User: The target is signal peptidase I from Petrotoga sibirica.

Target sequence: MKKKKKNYINDLINLKYGKMKEIIIELGSLKLRVEGRSMEPTIQNGELINVVPPMEINIGDILLYQRRYDLLLHRVIEKEPMLCMKGDNENFQEYIDTESVIGKYNNDVENNNINKIFNISDGNYIIEFQVQNGILEKIEVYSN

Starting minibinder: MRMRLDRISENTYSAYRIDDDGEILIGFVEIIDGEIYFVQLDPDNPFEDEYVEPVKAVLYMFL

Computed backbone of the complex, before any changes:
């Protein structure tokens, strides 16, 4: 019998960000609420947006990406040799690896009307959740 | 033992603890202005932290 020995808060943070990209790919889009003003006036604080898989990244795209334990939503202003990101409402910029990109802003798409069940393992537990029409309907957590 | 959340309204899930003896409704999870609140119904059947944290991680992806 295995006992949980580890601070799983850090494991869950890593699981969340890594899995979020996978979920966006599987669903085709994910609806998220913006917190912050770094993209104002383009995207308002509290605005509900659609994020799609980041299959094509071009200058001017707005990307959702991870920086340490935070999610950020900023515009691509340079593409080579690394992505350079800048908030429309900010005076500074930062460089990121493409691997940190989770999704791409695109409000022209609707969420796919699909019913999907996801399974995530953190080593000791299985997290099963069901999404229908972009809505989280059910979560179940149980021992592996 | 398992914990299951079922969506019952736009911002509320019912939470069950499931074991060999059956299901027990232990409370609700409410989302108010992007904040997640665990509402315990019975102090003898509390939300357990090790199940709460994975649930929060999933809920946060959809807030």
């Amino acid at each position: 019998m295995k006992k949980k020995k580890k601070n799983y808060i850090n494991d869950l943070i890593n699981l969340k960000y890594g899995k979020m990209k996978e979920i966006i790919i599987e669903l085709g889009s994910l609806k998220l609420r913006v917190e912050g003003r770094s993209m104002e006036p383009t995207i308002q604080n509290g605005e509900l947006i659609n994020v799609v898989p980041p299959m094509e990244i071009n200058i001017g795209d707005i990307l959702l990406y991870q920086r340490r334990y935070d999610l950020l939503l900023h515009r691509v202003i340079e593409k080579e040799p690394m992505l350079c990101m800048k908030g429309d409402n900010e005076n500074f910029q930062e460089y990121i690896d493409t691997e940190s990109v989770i999704g791409k802003y695109n409000n022209d798409v609707e969420n796919n009307n699909i019913n999907k069940i996801f399974n995530i393992s953190d080593g000791n537990y299985i997290i099963e959740f069901q999404v229908q029409n972009g809505i989280l309907e059910k979560i179940e957590v149980y021992s592996n | 033992m398992r914990m299951r959340l079922d969506r019952i309204s736009e911002n509320t899930y019912s939470a069950y603890r499931i074991d060999d003896d059956g299901e027990i409704l232990i409370g609700f999870v409410e989302i108010i202005d992007g904040e997640i609140y665990f509402v315990q119904l019975d102090p003898d059947n509390p939300f357990e932290d090790e199940y709460v944290e994975p649930v929060k991680a999933v809920l946060y992806m959809f807030l």

Reply: Nothing here is measured; all structures and effects on binding are a model's predictions.

User: Binder helix residues Glu53 and Leu59 touch the target, the first at Tyr8 and Leu12, the second at Ile139. Does E53D/L59I outperform the starting design?

Reply: No, it is predicted to bind far worse, with no reliable pose. A shorter acid and a β-branched residue may both suit the helix poorly. The starting design remains the parent, the base for further mutations.

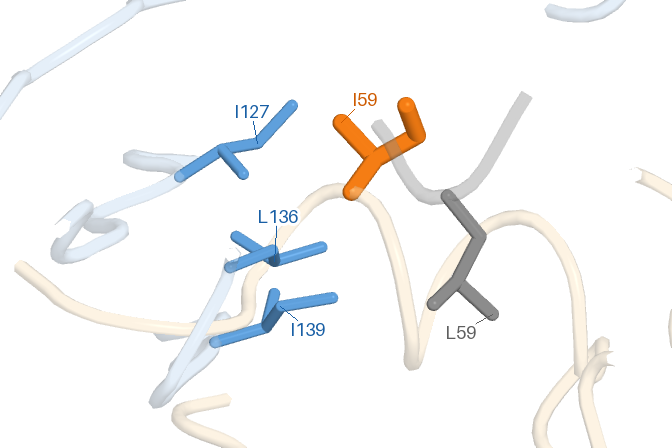
L59I overlaid on the parent's pose near target Ile127, Leu136 and Ile139, with old side chain gray, new orange and target blue. The close-ups each come from a single predicted structure, whose polar contacts are dashed; the discussion ignores those that don't recur across predictions.

User: Binder Leu5 pairs with target Ile139 through the backbone, and binder Phe62 nestles among target Leu30, Phe129, Val131 and Leu136. Does L5E/E53D/F62S compromise binding?

Reply: Yes, severely, by prediction. No convincing complex forms, plausibly because polar side chains replace hydrophobic packing.

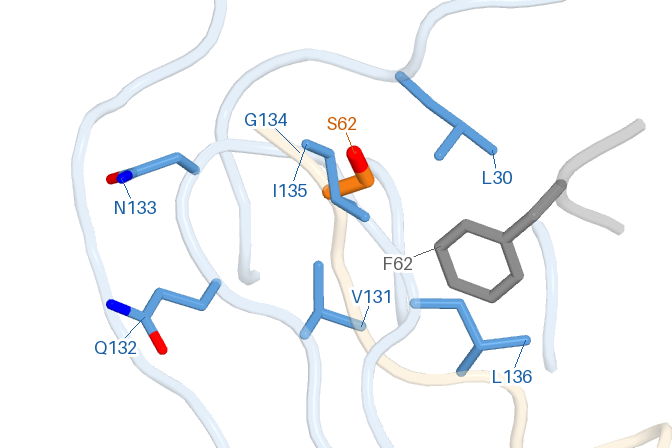
F62S overlaid on the parent's pose near target Leu30, Val131 and Leu136.

User: What happens with F62M alone, at that same pocket?

Reply: Predicted binding decreases, and the pose is uncertain. Methionine is hydrophobic but may not substitute for a flat ring.

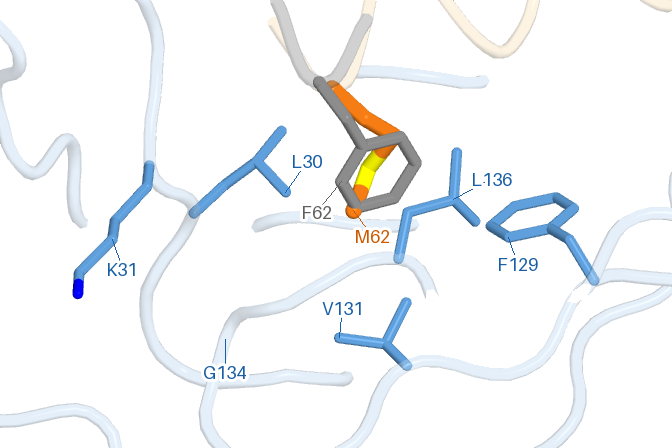
F62M near target Leu30, Phe129, Val131 and Leu136.

User: In the binder helix, Glu50 hydrogen-bonds to target Tyr125, and Ala57 grazes target Leu12 and Lys16. Does E50L/A57M outperform the parent?

Reply: Yes, predicted binding is far better, making this the new parent. Leu50 rests against target Tyr125 without the hydrogen bond, while Met57 reaches target Lys16 and Ile120. Binder Met61 and Phe62 gain target Lys19 and Ile23, respectively. Met57 may fill empty space, though neither mutation is isolated.

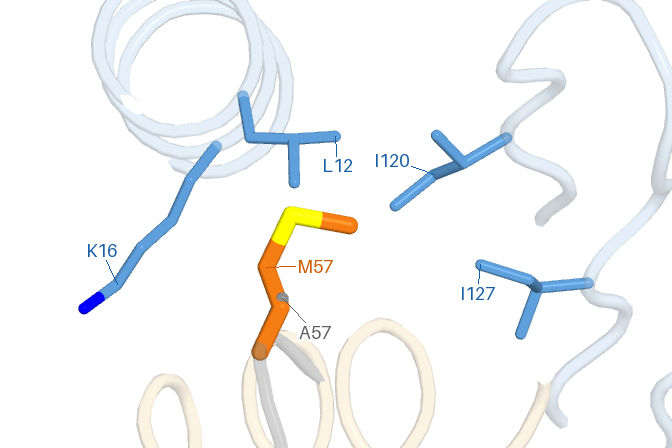
A57M near target Leu12, Lys16, Ile120 and Ile127.

User: Arg7, on the binder's first strand, touches target Ile135 and holds target Glu137 by a backbone hydrogen bond and a salt bridge. Does R7S compromise binding?

Reply: Yes, the predicted loss is large, with no dependable pose. Serine probably lacks the reach and charge to secure this end of the strand.

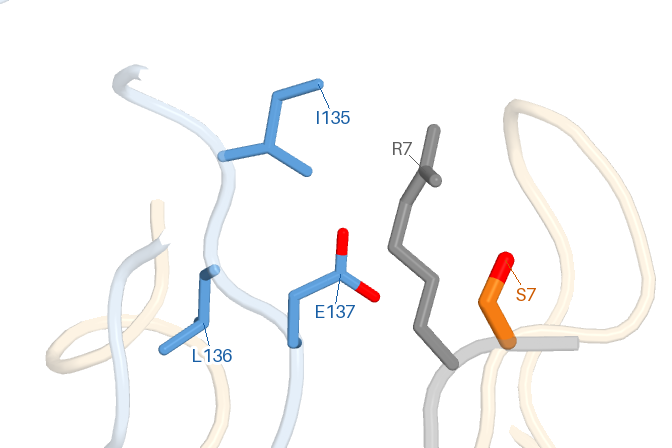
R7S overlaid on the parent's pose near target Ile135, Leu136 and Glu137.

User: Binder Pro54 sits against target Ile127. What does P54V do?

Reply: Modelled binding decreases. Val54 keeps target Ile127 and adds Val141, so contacts don't explain the loss. Proline may shape the helix favorably.

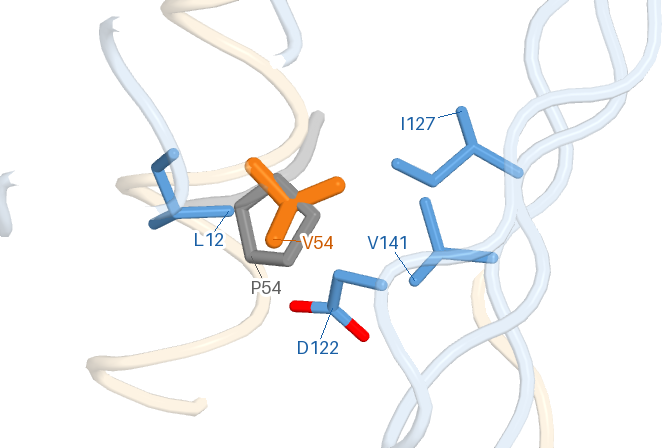
P54V near target Ile127 and Val141.

User: Does P54R/M57E, which also replaces the methionine against target Lys16 and Ile120, outperform the parent?

Reply: No, it is predicted to underperform. Arg54 forms a salt bridge with target Asp122 and meets Tyr125, Ile127 and Val141, but Glu57 packs only against target Leu12. The binder's contacts with target Lys19 and Ile23 disappear. Charges may suit this largely hydrophobic surface poorly.

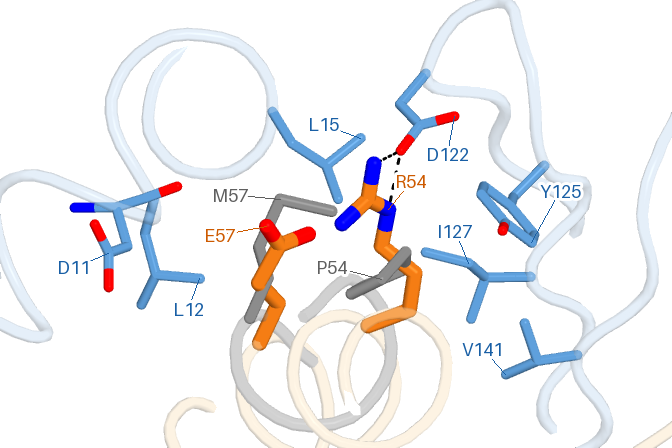
P54R/M57E near target Leu12, Asp122, Tyr125 and Ile127.

User: In this parent, binder Phe62 also touches target Ile23. Does F62M compromise binding here?

Reply: Yes, heavily, in the prediction. Met62 retains target Leu30, Val131 and Leu136 but loses Ile23 and Phe129, suggesting the ring is needed to span the pocket.

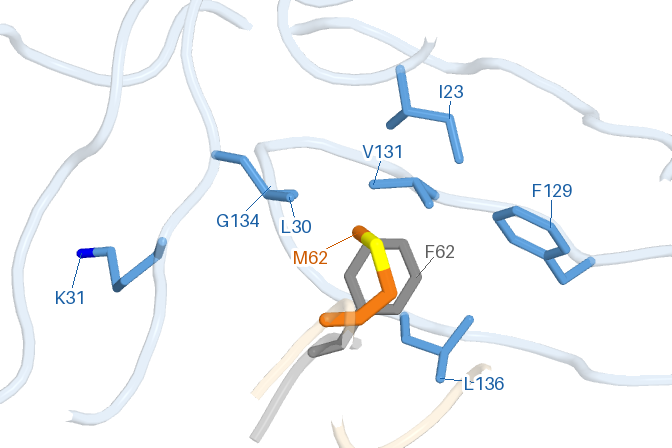
F62M near target Ile23, Leu30, Phe129 and Val131.

User: What about L5I/F62R, changing the leucine on target Ile139 and that same ring?

Reply: Predicted binding falls sharply, without a credible pose. Burying arginine is a likely cost; the effect of Ile5 cannot be separated.

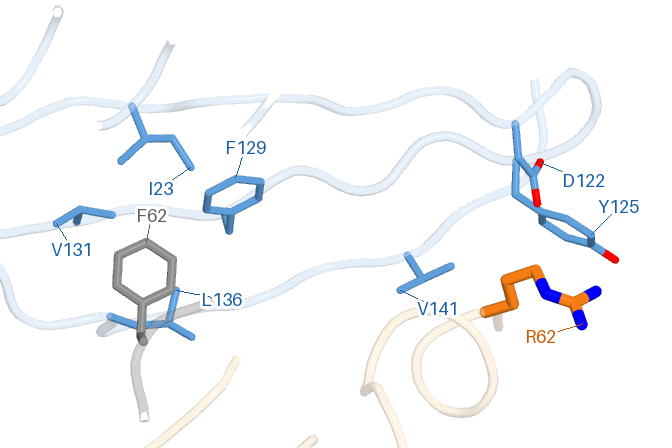
F62R overlaid on the parent's pose, with target Ile23, Phe129, Val131 and Leu136.

User: Does R7F/F62L, replacing target Glu137's partner and the pocket ring, outperform the parent?

Reply: No, it is predicted to be far worse and finds no reliable placement. Phe7 cannot form a salt bridge, and Leu62 may underfill the pocket.

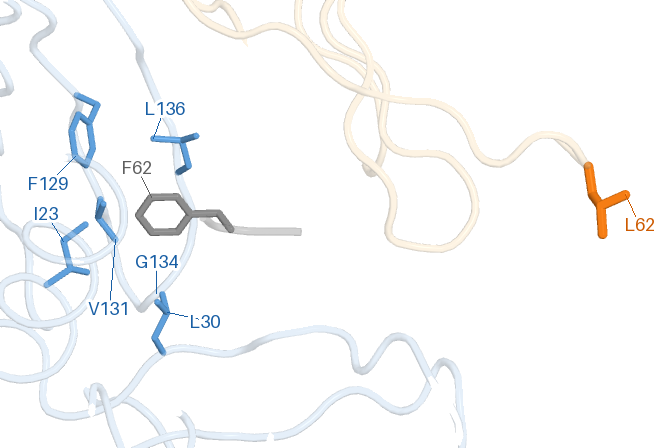
F62L overlaid on the parent's pose near target Ile23, Leu30, Phe129 and Leu136.

User: Binder Tyr60, in the helix, only brushes target Lys16. Does Y60E compromise binding?

Reply: No, it's a predicted improvement and becomes the parent. Glu60 forms a salt bridge with target Lys16, so a complementary charge seems more useful here than a loosely placed ring.

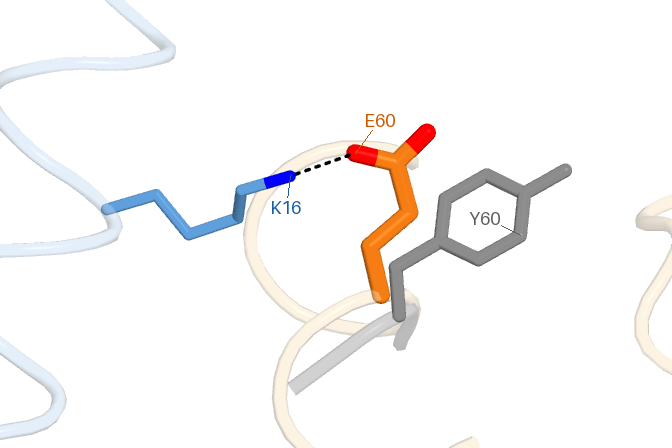
Y60E beside target Lys16.

User: Binder Met3 pairs with the backbone of target Val141, and binder Glu53 now just skims target Tyr8, Ile9 and Leu12. What happens with M3Y/E53W?

Reply: Computed binding drops steeply, with no trustworthy pose. Either bulky ring could crowd the interface.

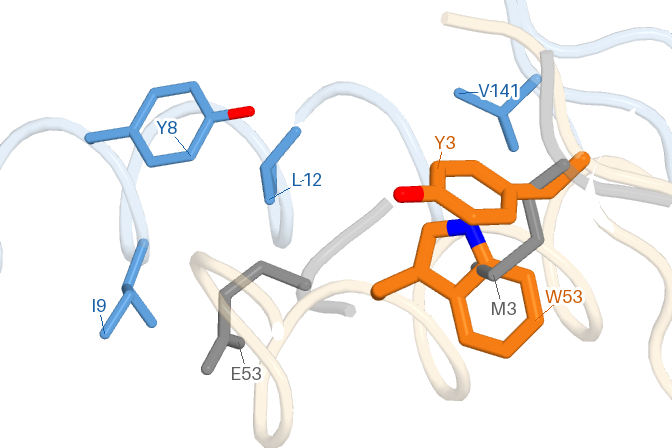
M3Y/E53W overlaid on the parent's pose near target Tyr8, Ile9, Leu12 and Val141.

User: Does M3Y/E53Q/L59F, which also changes the helix leucine on target Ile139, outperform the parent?

Reply: No, it fares far worse in the prediction, again without a settled pose. Tyr3 is common to both mutants, but never appears alone.

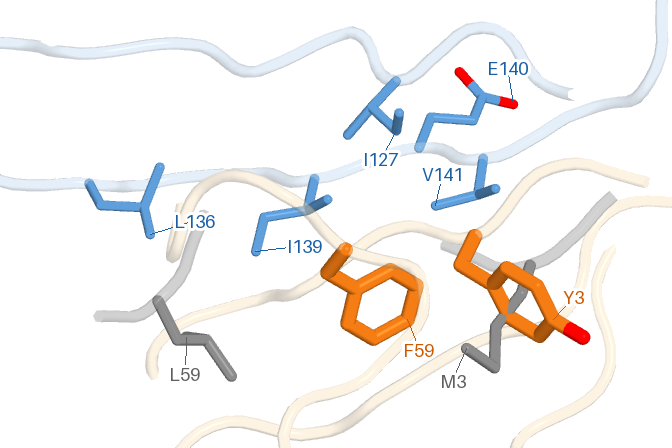
L59F and M3Y overlaid on the parent's pose near target Ile139 and Val141.

User: Binder Tyr51 lies against target Tyr125 and Val141. Does Y51F compromise binding?

Reply: No, it roughly matches the parent in predicted binding and isn't kept. Phe51 makes the same contacts, so the hydroxyl appears dispensable.

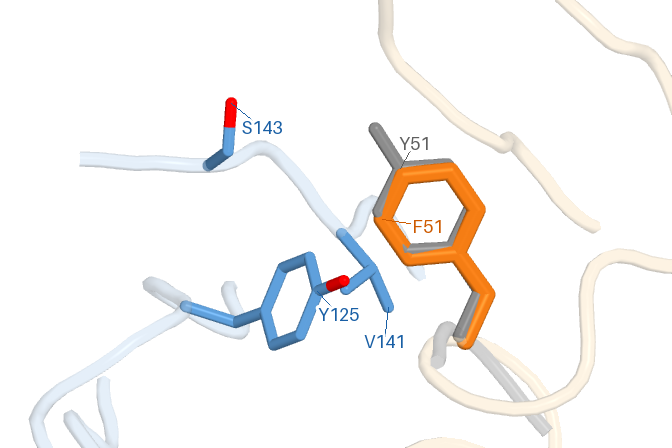
Y51F near target Tyr125 and Val141.

User: Binder Arg4 lies along target Lys138 and Glu140, and binder Leu50 against target Tyr125. What does R4K/L50Y/E53D do?

Reply: Predicted binding decreases greatly, and the binder sits differently. Lys4 and Tyr50 have no stable target contact, while Asp53 hydrogen-bonds to target Tyr125. Every mutant containing E53D fares badly, though always with other mutations.

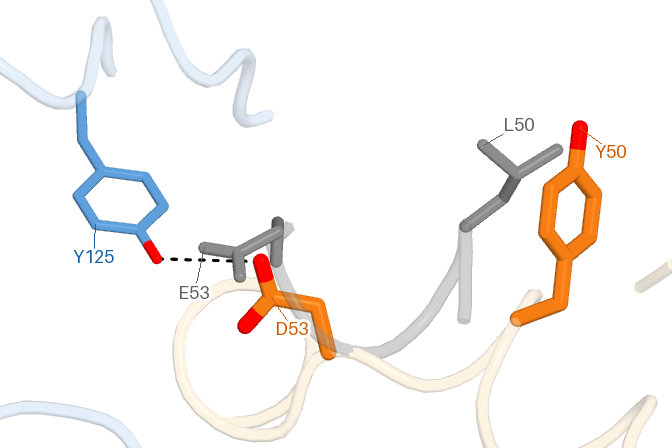
E53D and L50Y near target Tyr125, with the old binder overlaid on the new pose.

User: Binder Arg2 forms a salt bridge with target Glu140 and touches Tyr142, while binder Leu63 makes a backbone hydrogen bond to target Arg33. Does R2E/L50F/L63F outperform the parent?

Reply: No, they are predicted to perform alike, so the parent stays. Glu2 keeps only target Tyr142, and Phe63 hardly meets target Arg33. Phe50 touches target Asn124 and Tyr125, with a backbone hydrogen bond to the latter. Either the lost bonds matter little or the gains offset them.

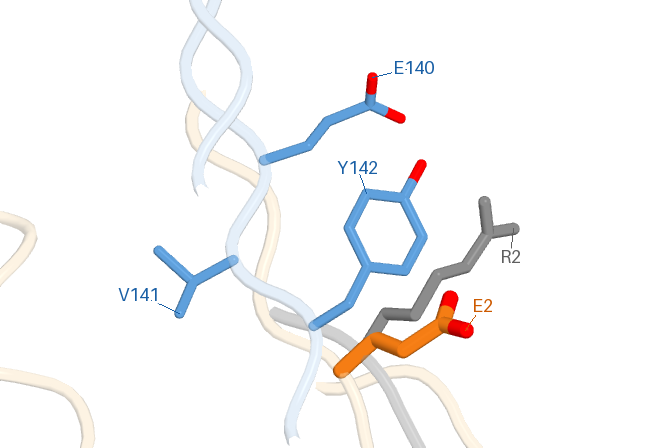
R2E near target Glu140 and Tyr142.

User: Binder Asp6 grazes target Glu137 and Lys138; binder Met61 fits among target Lys16, Lys19, Met20, Ile23 and Phe129. Does D6N/M61Y compromise binding?

Reply: Yes, the predicted loss is large. Asn6 stays marginal. Tyr61 hydrogen-bonds to the backbone of target Lys16 but loses Lys19 and Phe129, and binder Leu50 and Tyr51 lose their packing against target Tyr125. The rigid ring may shift the helix, despite new contacts at binder Arg4 and Pro54.

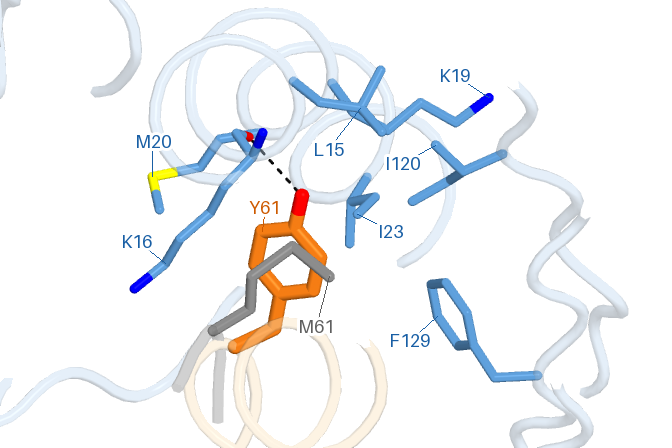
M61Y near target Lys16, Lys19, Met20, Ile23 and Phe129.

User: Binder Tyr13, on the second strand, touches target Leu136 and hydrogen-bonds to its backbone. What happens with Y13K/L59F/E60Q, which also alters the partners of target Ile139 and Lys16?

Reply: Predicted binding plunges, leaving no clear pose. Losing the tyrosine, enlarging Leu59 and neutralizing Glu60 could each contribute.

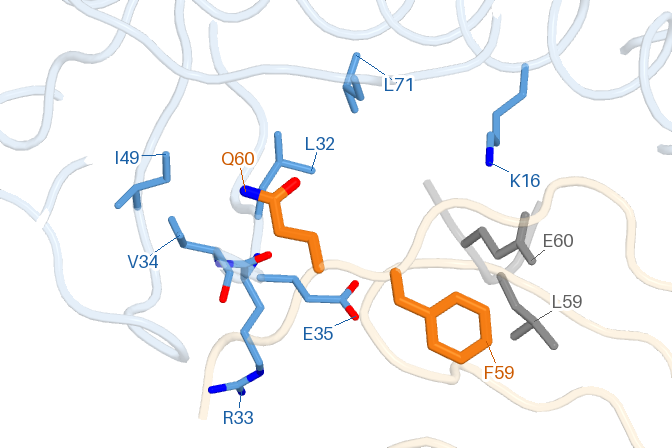
L59F and E60Q overlaid on the parent's pose, with target Lys16, Leu32 and Arg33.

User: Binder Ser9, in the first strand, and Phe47, in a loop, make no lasting target contact; Leu50 rests on target Tyr125. Does S9G/F47I/L50E outperform the parent?

Reply: Yes, it is predicted to bind better and is kept. Gly9 and Ile47 remain off the interface, Glu50 still touches target Tyr125, and binder Val55 loses target Ile139. These contacts don't explain the gain. Glutamate's return does hint that Met57 drove the earlier improvement.

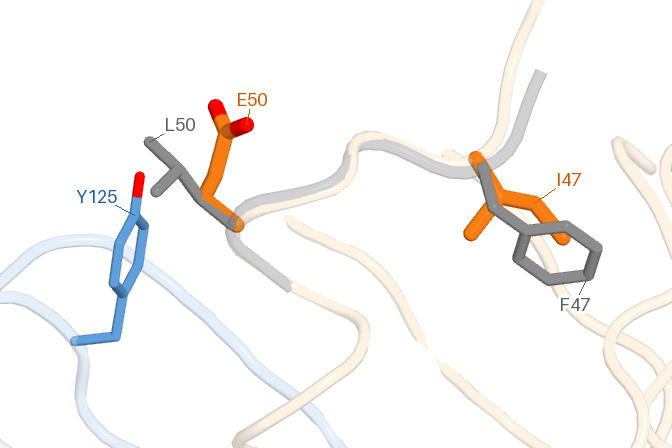
L50E and F47I, with target Tyr125.

User: Which design is best overall, and what does this target want?

Reply: The best carries S9G/F47I/A57M/Y60E and is predicted to bind far better than the start, with a confidently modelled interface.

Final sequence: MRMRLDRIGENTYSAYRIDDDGEILIGFVEIIDGEIYFVQLDPDNPIEDEYVEPVKMVLEMFL

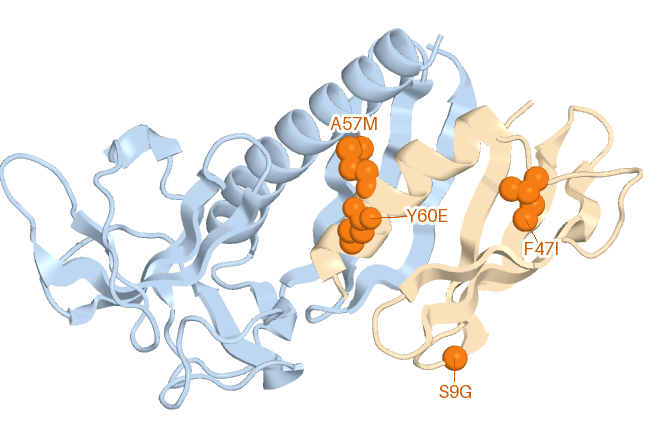
The final complex, with target pale blue, binder pale orange and side chains differing from the start as orange spheres.

The predictions favor a binder strand paired with the target's, through binder Met3, Leu5 and Arg7, with Tyr13 supporting it at target Leu136. Position 7 seems to need a long, positive side chain near target Glu137, although the final model lacks that salt bridge.

Along the binder helix, they favor phenylalanine at 62 in the hydrophobic pocket around target Phe129, flexible methionines at 57 and 61, and glutamate at 60 facing target Lys16. Proline is preferred at 54, and Val58 and Leu59 cover target Ile139. Position 51 accepts tyrosine or phenylalanine, and 50 appears tolerant.

They disfavor shrinking Arg7 or replacing Pro54 or Phe62, even with another hydrophobic residue. Less certainly, since these appear only in combinations, they argue against aspartate at 53, a charge at 57, and aromatic rings at 3, 59 and 61.